Side-chain substitutions in a minibinder against a bacterial nuclease domain

The starting design is a helical minibinder of 63 residues that the modelling cannot seat on its target with any confidence. That target is a bacterial protein annotated as containing a Phage-Barnase-EndoU-ColicinE5/D-RelE like nuclease 2 domain. All structures and binding outcomes here are computed, and none has been measured.

Target sequence: MPFNKLKKYPDLLDIAFMSDRDRNNSLRGIFDRDITDNPDFIFRGKRIYPLKSDGVLDMDREFTHLTTEEIEIEEDGKKVKHRVFDIHRSQRLHWIRPHIEEKIDDSVIIFSATERDKKARKDVIKTYIYNKTHKYVIVLESQHGNSKGYFLLTAYYLNRGYGEKAILKKYRKRLPQIL

Starting binder: NEFEKITVETFRGFKDYKEILKYGISRFKKLSSEQIDKIVRLVREISDEKADYLEIALRSYYR

Folding the sequences together gives this model.
Amino acid sequence: MPFNKLKKYPDLLDIAFMSDRDRNNSLRGIFDRDITDNPDFIFRGKRIYPLKSDGVLDMDREFTHLTTEEIEIEEDGKKVKHRVFDIHRSQRLHWIRPHIEEKIDDSVIIFSATERDKKARKDVIKTYIYNKTHKYVIVLESQHGNSKGYFLLTAYYLNRGYGEKAILKKYRKRLPQIL
Amino acid sequence: NEFEKITVETFRGFKDYKEILKYGISRFKKLSSEQIDKIVRLVREISDEKADYLEIALRSYYR
Repeated sequence: MPFNKLKKYPDLLDIAFMSDRDRNNSLRGIFDRDITDNPDFIFRGKRIYPLKSDGVLDMDREFTHLTTEEIEIEEDGKKVKHRVFDIHRSQRLHWIRPHIEEKIDDSVIIFSATERDKKARKDVIKTYIYNKTHKYVIVLESQHGNSKGYFLLTAYYLNRGYGEKAILKKYRKRLPQIL
Repeated sequence: NEFEKITVETFRGFKDYKEILKYGISRFKKLSSEQIDKIVRLVREISDEKADYLEIALRSYYR
């Protein structure tokens, strides 16, 4: 029996000493149970969808965003983005579902804010689920023109003290409604 | 070569394993398993936790 499927919030997944293959398989099992194969992956009555590639839902892209972080490295005078494994968010992959279901008996702050998507050159609405007790953030994008859904953008752990400051700055500019 | 000159002092100033990871990626397109072992051993002299997390990230990246 995979021991990680028995882990519950707020326990961390036991992945640090696994091989790369076993770690990936264990995380995939959690991802499939909680997201891919979960017909009730719903936040406040609205379906949560994975990221898309070329207009099609892309579960592999979603899994990658939930287990890695993007870092920026200078190569030949240009800034190049790389994705690297992130133990902190990966250890908490199973935390997403109970936060979405609002079954967390801890200090959780939920808000929406308008933010500029510079790449798409448009404003988007992001909904933040911020567990202050455990420094954990889930970021959803409210689908514009589709009242029935969100995209799950990312979920991460705040390693640094100024990370909370950034979240609270967004909170102060929050919309009057959670969208 | 540049890799052969890496010592514990190279890493002693970095605050977390991710800065060490950025250092490695920025300087080396490829690292063999043996090279990863050396980096991890040097970082382990500073912190077991940093070394464990760094090894996971390096082996995933350079696989």

Each design is made from, and compared with, the best binder so far, called the parent sequence. Substitutions always refer to the binder.

In the K18H variant, predicted recognition of the target is poorer than in the parent sequence. A long, positive lysine in helix 2 becomes a shorter, mostly neutral histidine. Neither binder has a dependable placement, so contacts cannot explain the difference, and Lys18 stays.

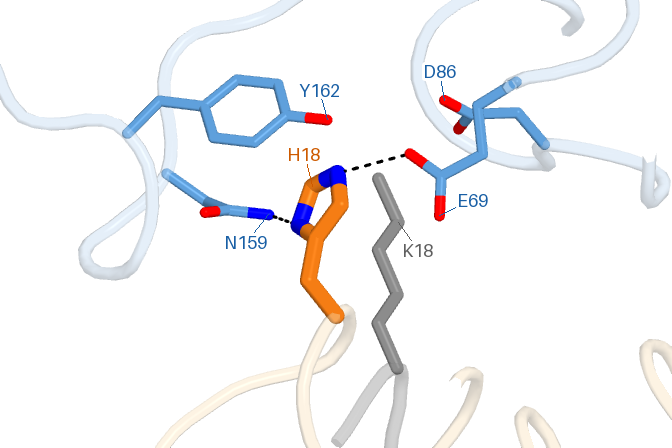
K18H near target Glu69, Asp86, Asn159 and Tyr162, with the old binder laid onto the new pose, the old side chain gray, the new one orange and target residues blue. Here and below, any dashes link polar atoms that lie close in one sampled model; the description keeps to bonds found in a majority of the models.

Should the binder carry I56Y, its affinity is expected to fall. This puts a large aromatic ring in place of a branched aliphatic side chain in helix 4. The position on the target remains uncertain, leaving no contacts to interpret, and Ile56 is kept.

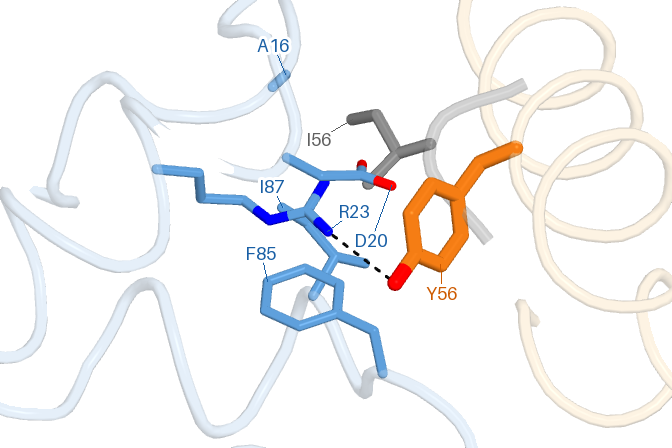
I56Y with target Ala16, Asp20, Arg23, Phe85 and Ile87.

The bottom line on Y17L, K18Y, S60A and Y61F together is poorer predicted binding. The first pair alters helix 2, and the second removes hydroxyl groups from helix 4. With the binder still unplaced, no single substitution can be blamed, and the starting sequence remains the parent.

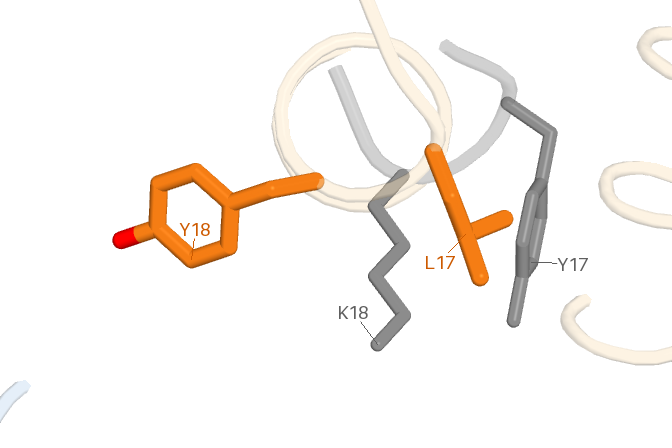
K18Y and Y17L, with the old binder laid onto the new pose and no target residue close enough to draw.

In the modelling, K15E appears to boost binding greatly. Reversing the charge in the loop before helix 2 gives the binder a well-defined pose, in which Glu15 forms a salt bridge with target Arg160. A reasonable inference is that lysine was repelled by this arginine, whereas glutamate is attracted. Helices 2 and 4 now lie against the target around its residues 82 to 88, and this design becomes the parent sequence.

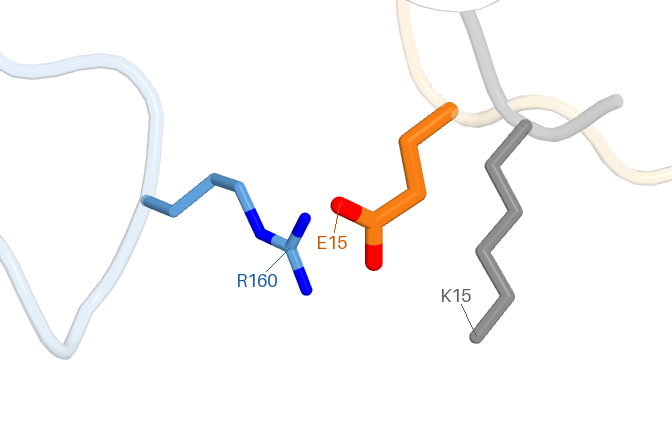
K15E with target Arg160.

With D16A, I25M, Y53M and A57V, predicted recognition is far poorer than in the parent sequence. In the parent, loop residue Asp16 hydrogen-bonds to target His88, and Ile25 in helix 2 rests against target Ile73 and His82. In helix 4, Tyr53 meets target Ala16 and Ile87 and hydrogen-bonds to Gln91, while Ala57 grazes target Phe85. The variant has no reliable pose. Lost polar groups or altered packing could be responsible, and the whole set is dropped.

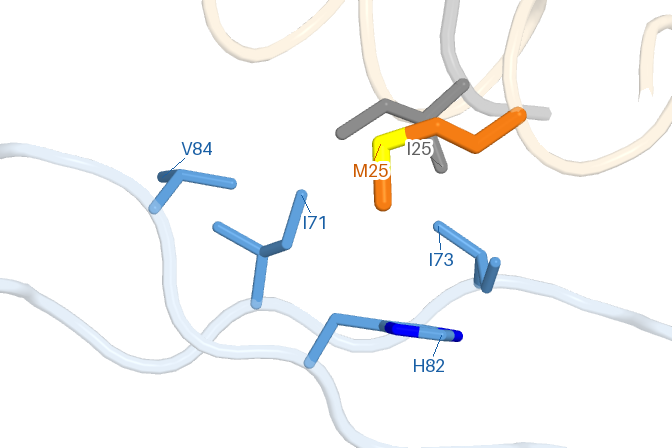
I25M with target Ile71, Ile73, His82 and Val84.

Should the binder carry E15L, K18F, E19D and L21Q, its computed affinity falls sharply. Glu15 can no longer pair with target Arg160, nor Lys18 with target Glu69 and Asp86. Leu21, which lies against target Val84 from helix 2, turns polar, and Glu19, which only brushes Arg160, is shortened. The pose becomes uncertain. Removing the acid that first settled it is a plausible cause, though not an isolated one, and the parent stands.

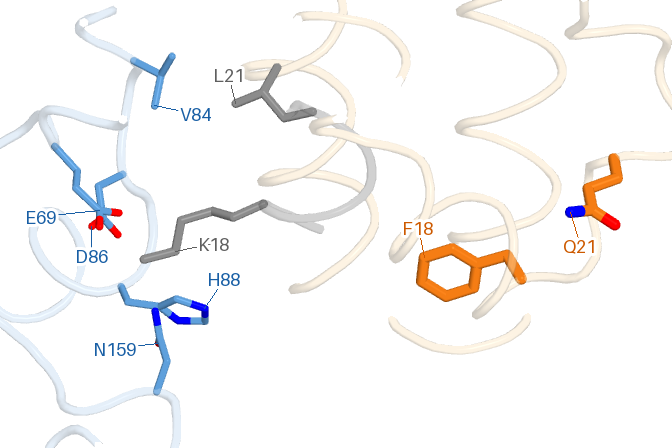
L21Q and K18F, laid onto the earlier design's pose, with target Glu69, Val84, Asp86, His88 and Asn159.

For Y17I, K18N, Y53Q and S60I, the bottom line is much poorer predicted binding. Tyr17 in helix 2 normally hydrogen-bonds to the backbone of target Phe85 and Ile87 while lying against Ile87 and His88. Isoleucine offers neither its ring nor its hydroxyl. The design also gives up the Lys18 charge and the Tyr53 ring, and enlarges Ser60 at the edge of target Phe85. No trustworthy placement survives, and nothing is carried forward.

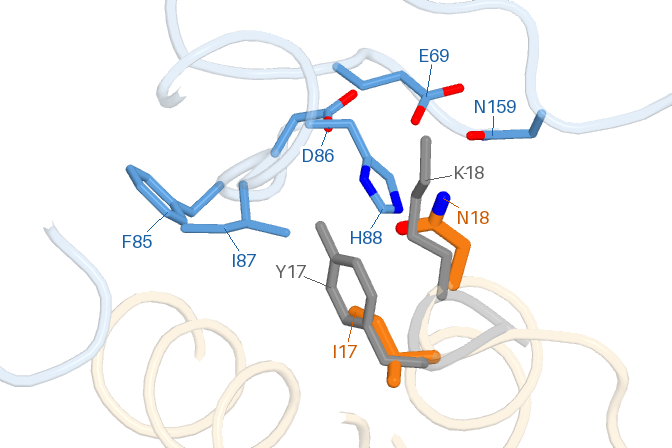
K18N and Y17I, laid onto the earlier design's pose, with target Glu69, Phe85, Asp86, Ile87, His88 and Asn159.

According to the predictions, D16N, Y17F, K18L and I56L together compromise binding severely. Much of the shape is conserved, but Asp16 and Lys18 lose their charges, and Tyr17 loses the hydroxyl available for bonding to the target backbone. Ile56, which sits against target Ala16, Arg23 and Phe85, changes its branching. The binder again cannot be placed, suggesting that similar size is not enough somewhere in this set. The parent is kept.

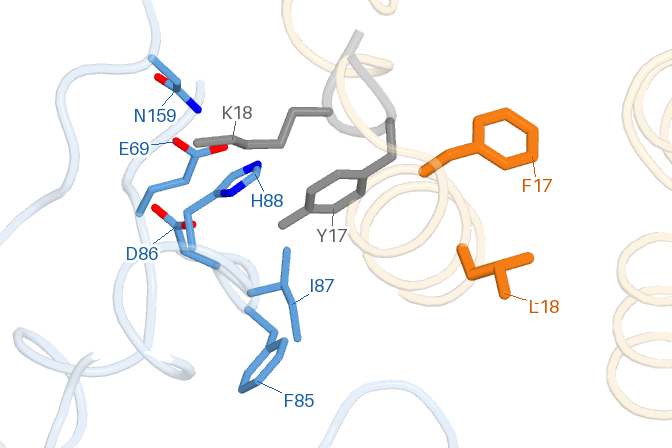
Y17F and K18L with target Glu69, Phe85, Asp86, Ile87, His88 and Asn159.

In the K18V variant, modelled recognition is poorer than in the parent sequence. Valine gives up the salt bridges to target Glu69 and Asp86 and only skims Glu69, Ile71 and Arg160. Binder Asp16 gains a salt bridge to Arg160 but loses its hydrogen bond to His88. The bonds from Tyr17 to the target Phe85 backbone and from Tyr53 to target Gln91 also go. The short, branched side chain seems to unsettle the wider interface, so Lys18 stays.

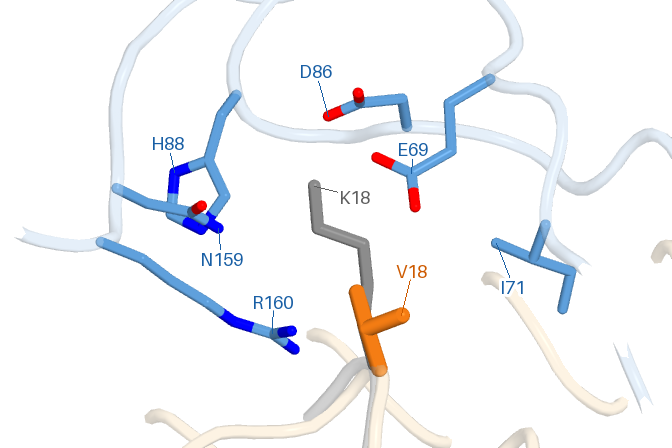
K18V with target Glu69, Ile71, Asp86, His88, Asn159 and Arg160.

Should the binder carry I25L and I56L, its affinity is predicted to drop steeply. Leu25 keeps target Ile73 but loses His82, Leu56 retains the same neighbours as isoleucine, and binder Lys29 gains a salt bridge to target Asp76. These modest shifts do not explain so large a loss. Branching may matter for the fit at one or both sites, and both isoleucines are retained.

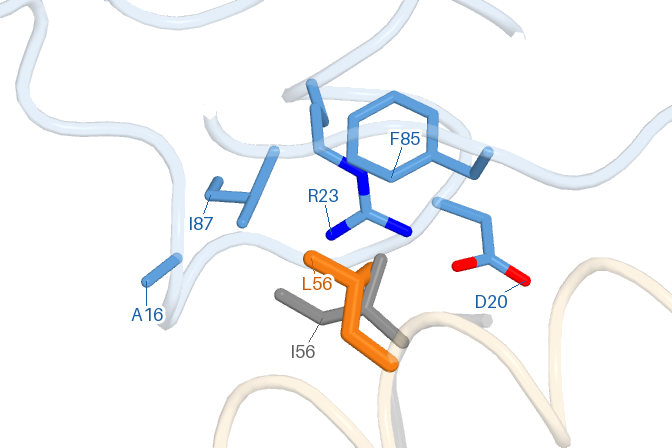
I56L with target Ala16, Asp20, Arg23, Phe85 and Ile87.

The bottom line on I56Y, now in the Glu15 background, is far poorer predicted binding. Isoleucine fits against target Ala16, Arg23 and Phe85, whereas the tyrosine variant has no settled pose. Because this is the only change, it points directly to position 56, where the ring is probably too bulky. The parent is unchanged.

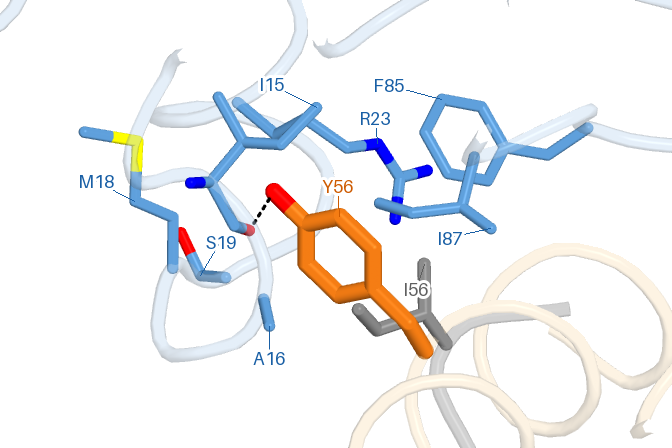
I56Y with target Ile15, Ala16, Met18, Ser19, Arg23, Phe85 and Ile87.

In the calculations, S26A appears to boost binding. Serine and alanine at this helix 2 position both make only glancing contact with target Ile73, so the contacts do not account for the gain. Alanine favors helices and may be a better neighbour for a nonpolar side chain. Ala26 enters the parent sequence.

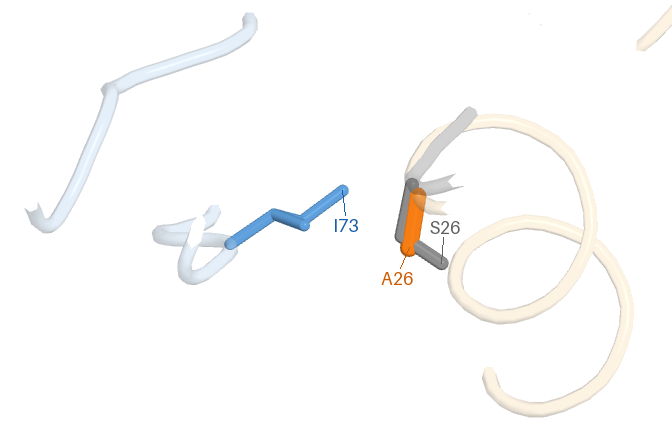
S26A with target Ile73.

With K18L alone, predicted recognition is about equal to that of the parent sequence. The lysine salt bridges give way to light contacts with target Glu69, Val84, Phe85, Asp86, His88 and Asn159. Binder Asp16 gains a hydrogen bond to Asn159 and Glu19 settles against target Arg160, while Ile25 loses His82. These changes may offset one another. A positive charge thus seems dispensable here, with leucine fitting where valine did not, but the parent keeps Lys18.

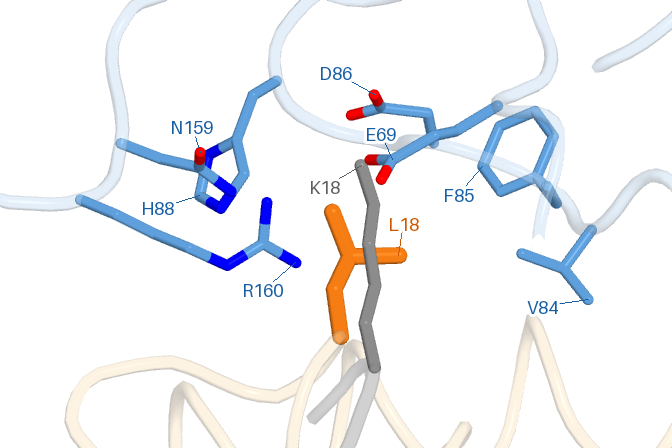
K18L with target Glu69, Val84, Phe85, Asp86, His88, Asn159 and Arg160.

Should the binder carry both K18L and E19D, its affinity is expected to rise. Leu18 again trades salt bridges for light contacts. In helix 2, the parent's Glu19 has no lasting partner, but the shorter Asp19 forms a salt bridge with target Arg160. Glu15 gives up that role, instead lying along Arg160 and hydrogen-bonding to the backbone of target Gly161. Asp16 gains its bond to Asn159, while the Ile25 contact with His82 and the Tyr53 bond to Gln91 are lost. Since K18L alone is about neutral, the gain can be credited to E19D, at least beside Leu18. Both are carried forward.

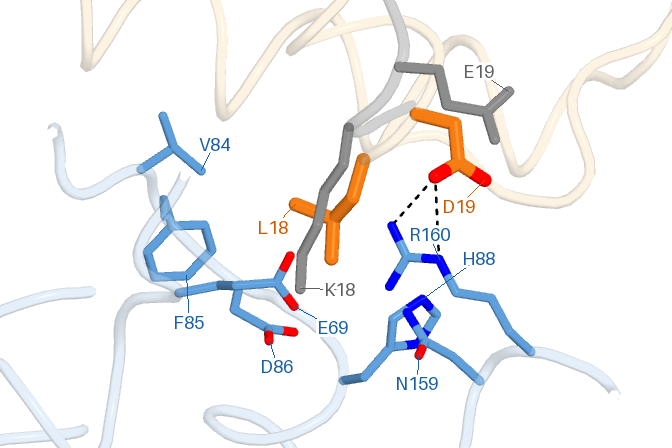
K18L and E19D with target Glu69, Val84, Phe85, Asp86, His88, Asn159 and Arg160.

For D52T and Y53N, the bottom line is essentially unaffected predicted binding. In helix 4, Asp52 rests against target Phe17, whereas Thr52 just reaches target Ala16. Asn53 keeps the contact that tyrosine makes with target Ile87. The ring therefore seems unnecessary in this background, although the substitutions could be compensating for each other. Neither is adopted.

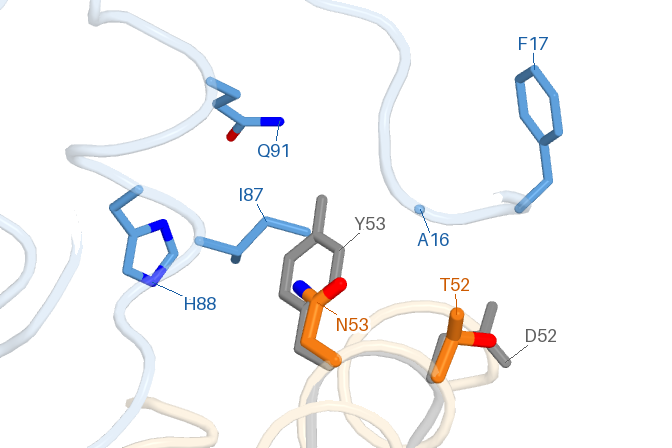
Y53N and D52T with target Ala16, Phe17, Ile87, His88 and Gln91.

As modelled, Y61F appears to be roughly neutral. This helix 4 residue loses its hydrogen bond to target His82, but the ring still lies against His82 and Val84. The hydroxyl evidently adds little, perhaps because water is an equally good partner for it. The parent keeps Tyr61.

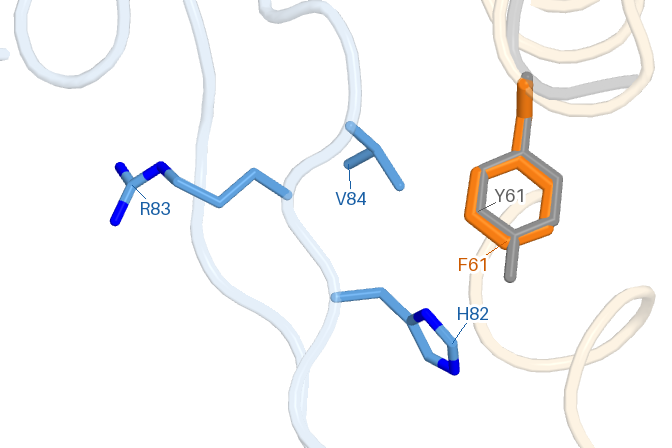
Y61F with target His82, Arg83 and Val84.

In the T7S variant, computed recognition is about the same as in the parent sequence. Neither threonine nor serine at this loop position makes sustained contact with the target, so removing a methyl group would be expected to matter little. Thr7 stays.

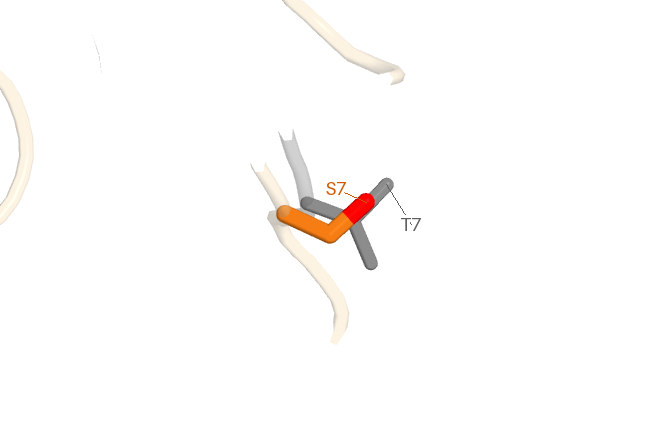
T7S, with no target residue close enough to draw.

Should the binder carry L21V, E45Q, D52T and Y61F, its predicted affinity rises. Val21 keeps the contact with target Val84, Thr52 keeps target Phe17, and Phe61 stays against His82 and Val84 without the hydrogen bond. Position 45, in helix 3, has no persistent target contact as either residue. The contacts do not explain the gain. Less negative charge or a subtly better fit might, but no single substitution can take the credit, and all are adopted.

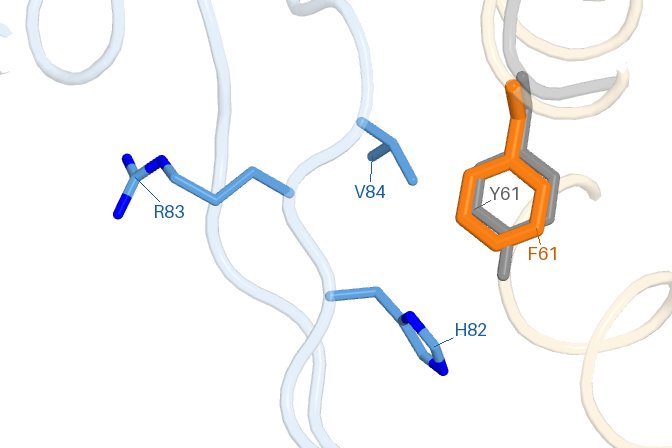
Y61F with target His82, Arg83 and Val84.

This design is the best overall, with a confidently modelled interface and far better predicted binding than the start. It carries K15E, K18L, E19D, L21V, S26A, E45Q, D52T and Y61F.

Final binder: NEFEKITVETFRGFEDYLDIVKYGIARFKKLSSEQIDKIVRLVRQISDEKATYLEIALRSFYR

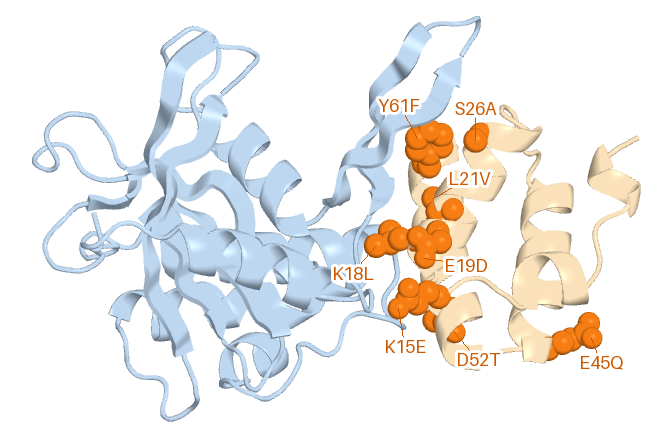
The whole final complex, with the target pale blue, the binder pale orange and side chains that differ from the start shown as orange spheres.

The predictions favor, above all, acidic binder residues facing target Arg160: glutamate at 15 and, alongside Leu18, aspartate at 19. Between them, Asp16 hydrogen-bonds to target His88 and Asn159, and Tyr17 bonds to the backbone of target Phe85 and Ile87. Both look worth keeping, though neither was changed alone. Position 18 accepts lysine or leucine.

The rest of the favored surface is largely nonpolar. Helix 2 offers valine or leucine at 21 to target Val84, and Ile25 and Ala26 to target Ile73. Helix 4 offers Ile56 to target Ala16, Arg23 and Phe85, and an aromatic ring at 61 to target His82 and Val84, with the hydroxyl optional. Positions 52 and 53 appear more tolerant. Untested contacts complete the interface, with binder Lys22 against target Ile71, Lys29 bonding to the backbone of target Glu74, and Arg63 pairing with target Asp20.

The predictions argue against lysine at 15, valine or histidine at 18, tyrosine at 56, and exchanging both Ile25 and Ile56 for leucine.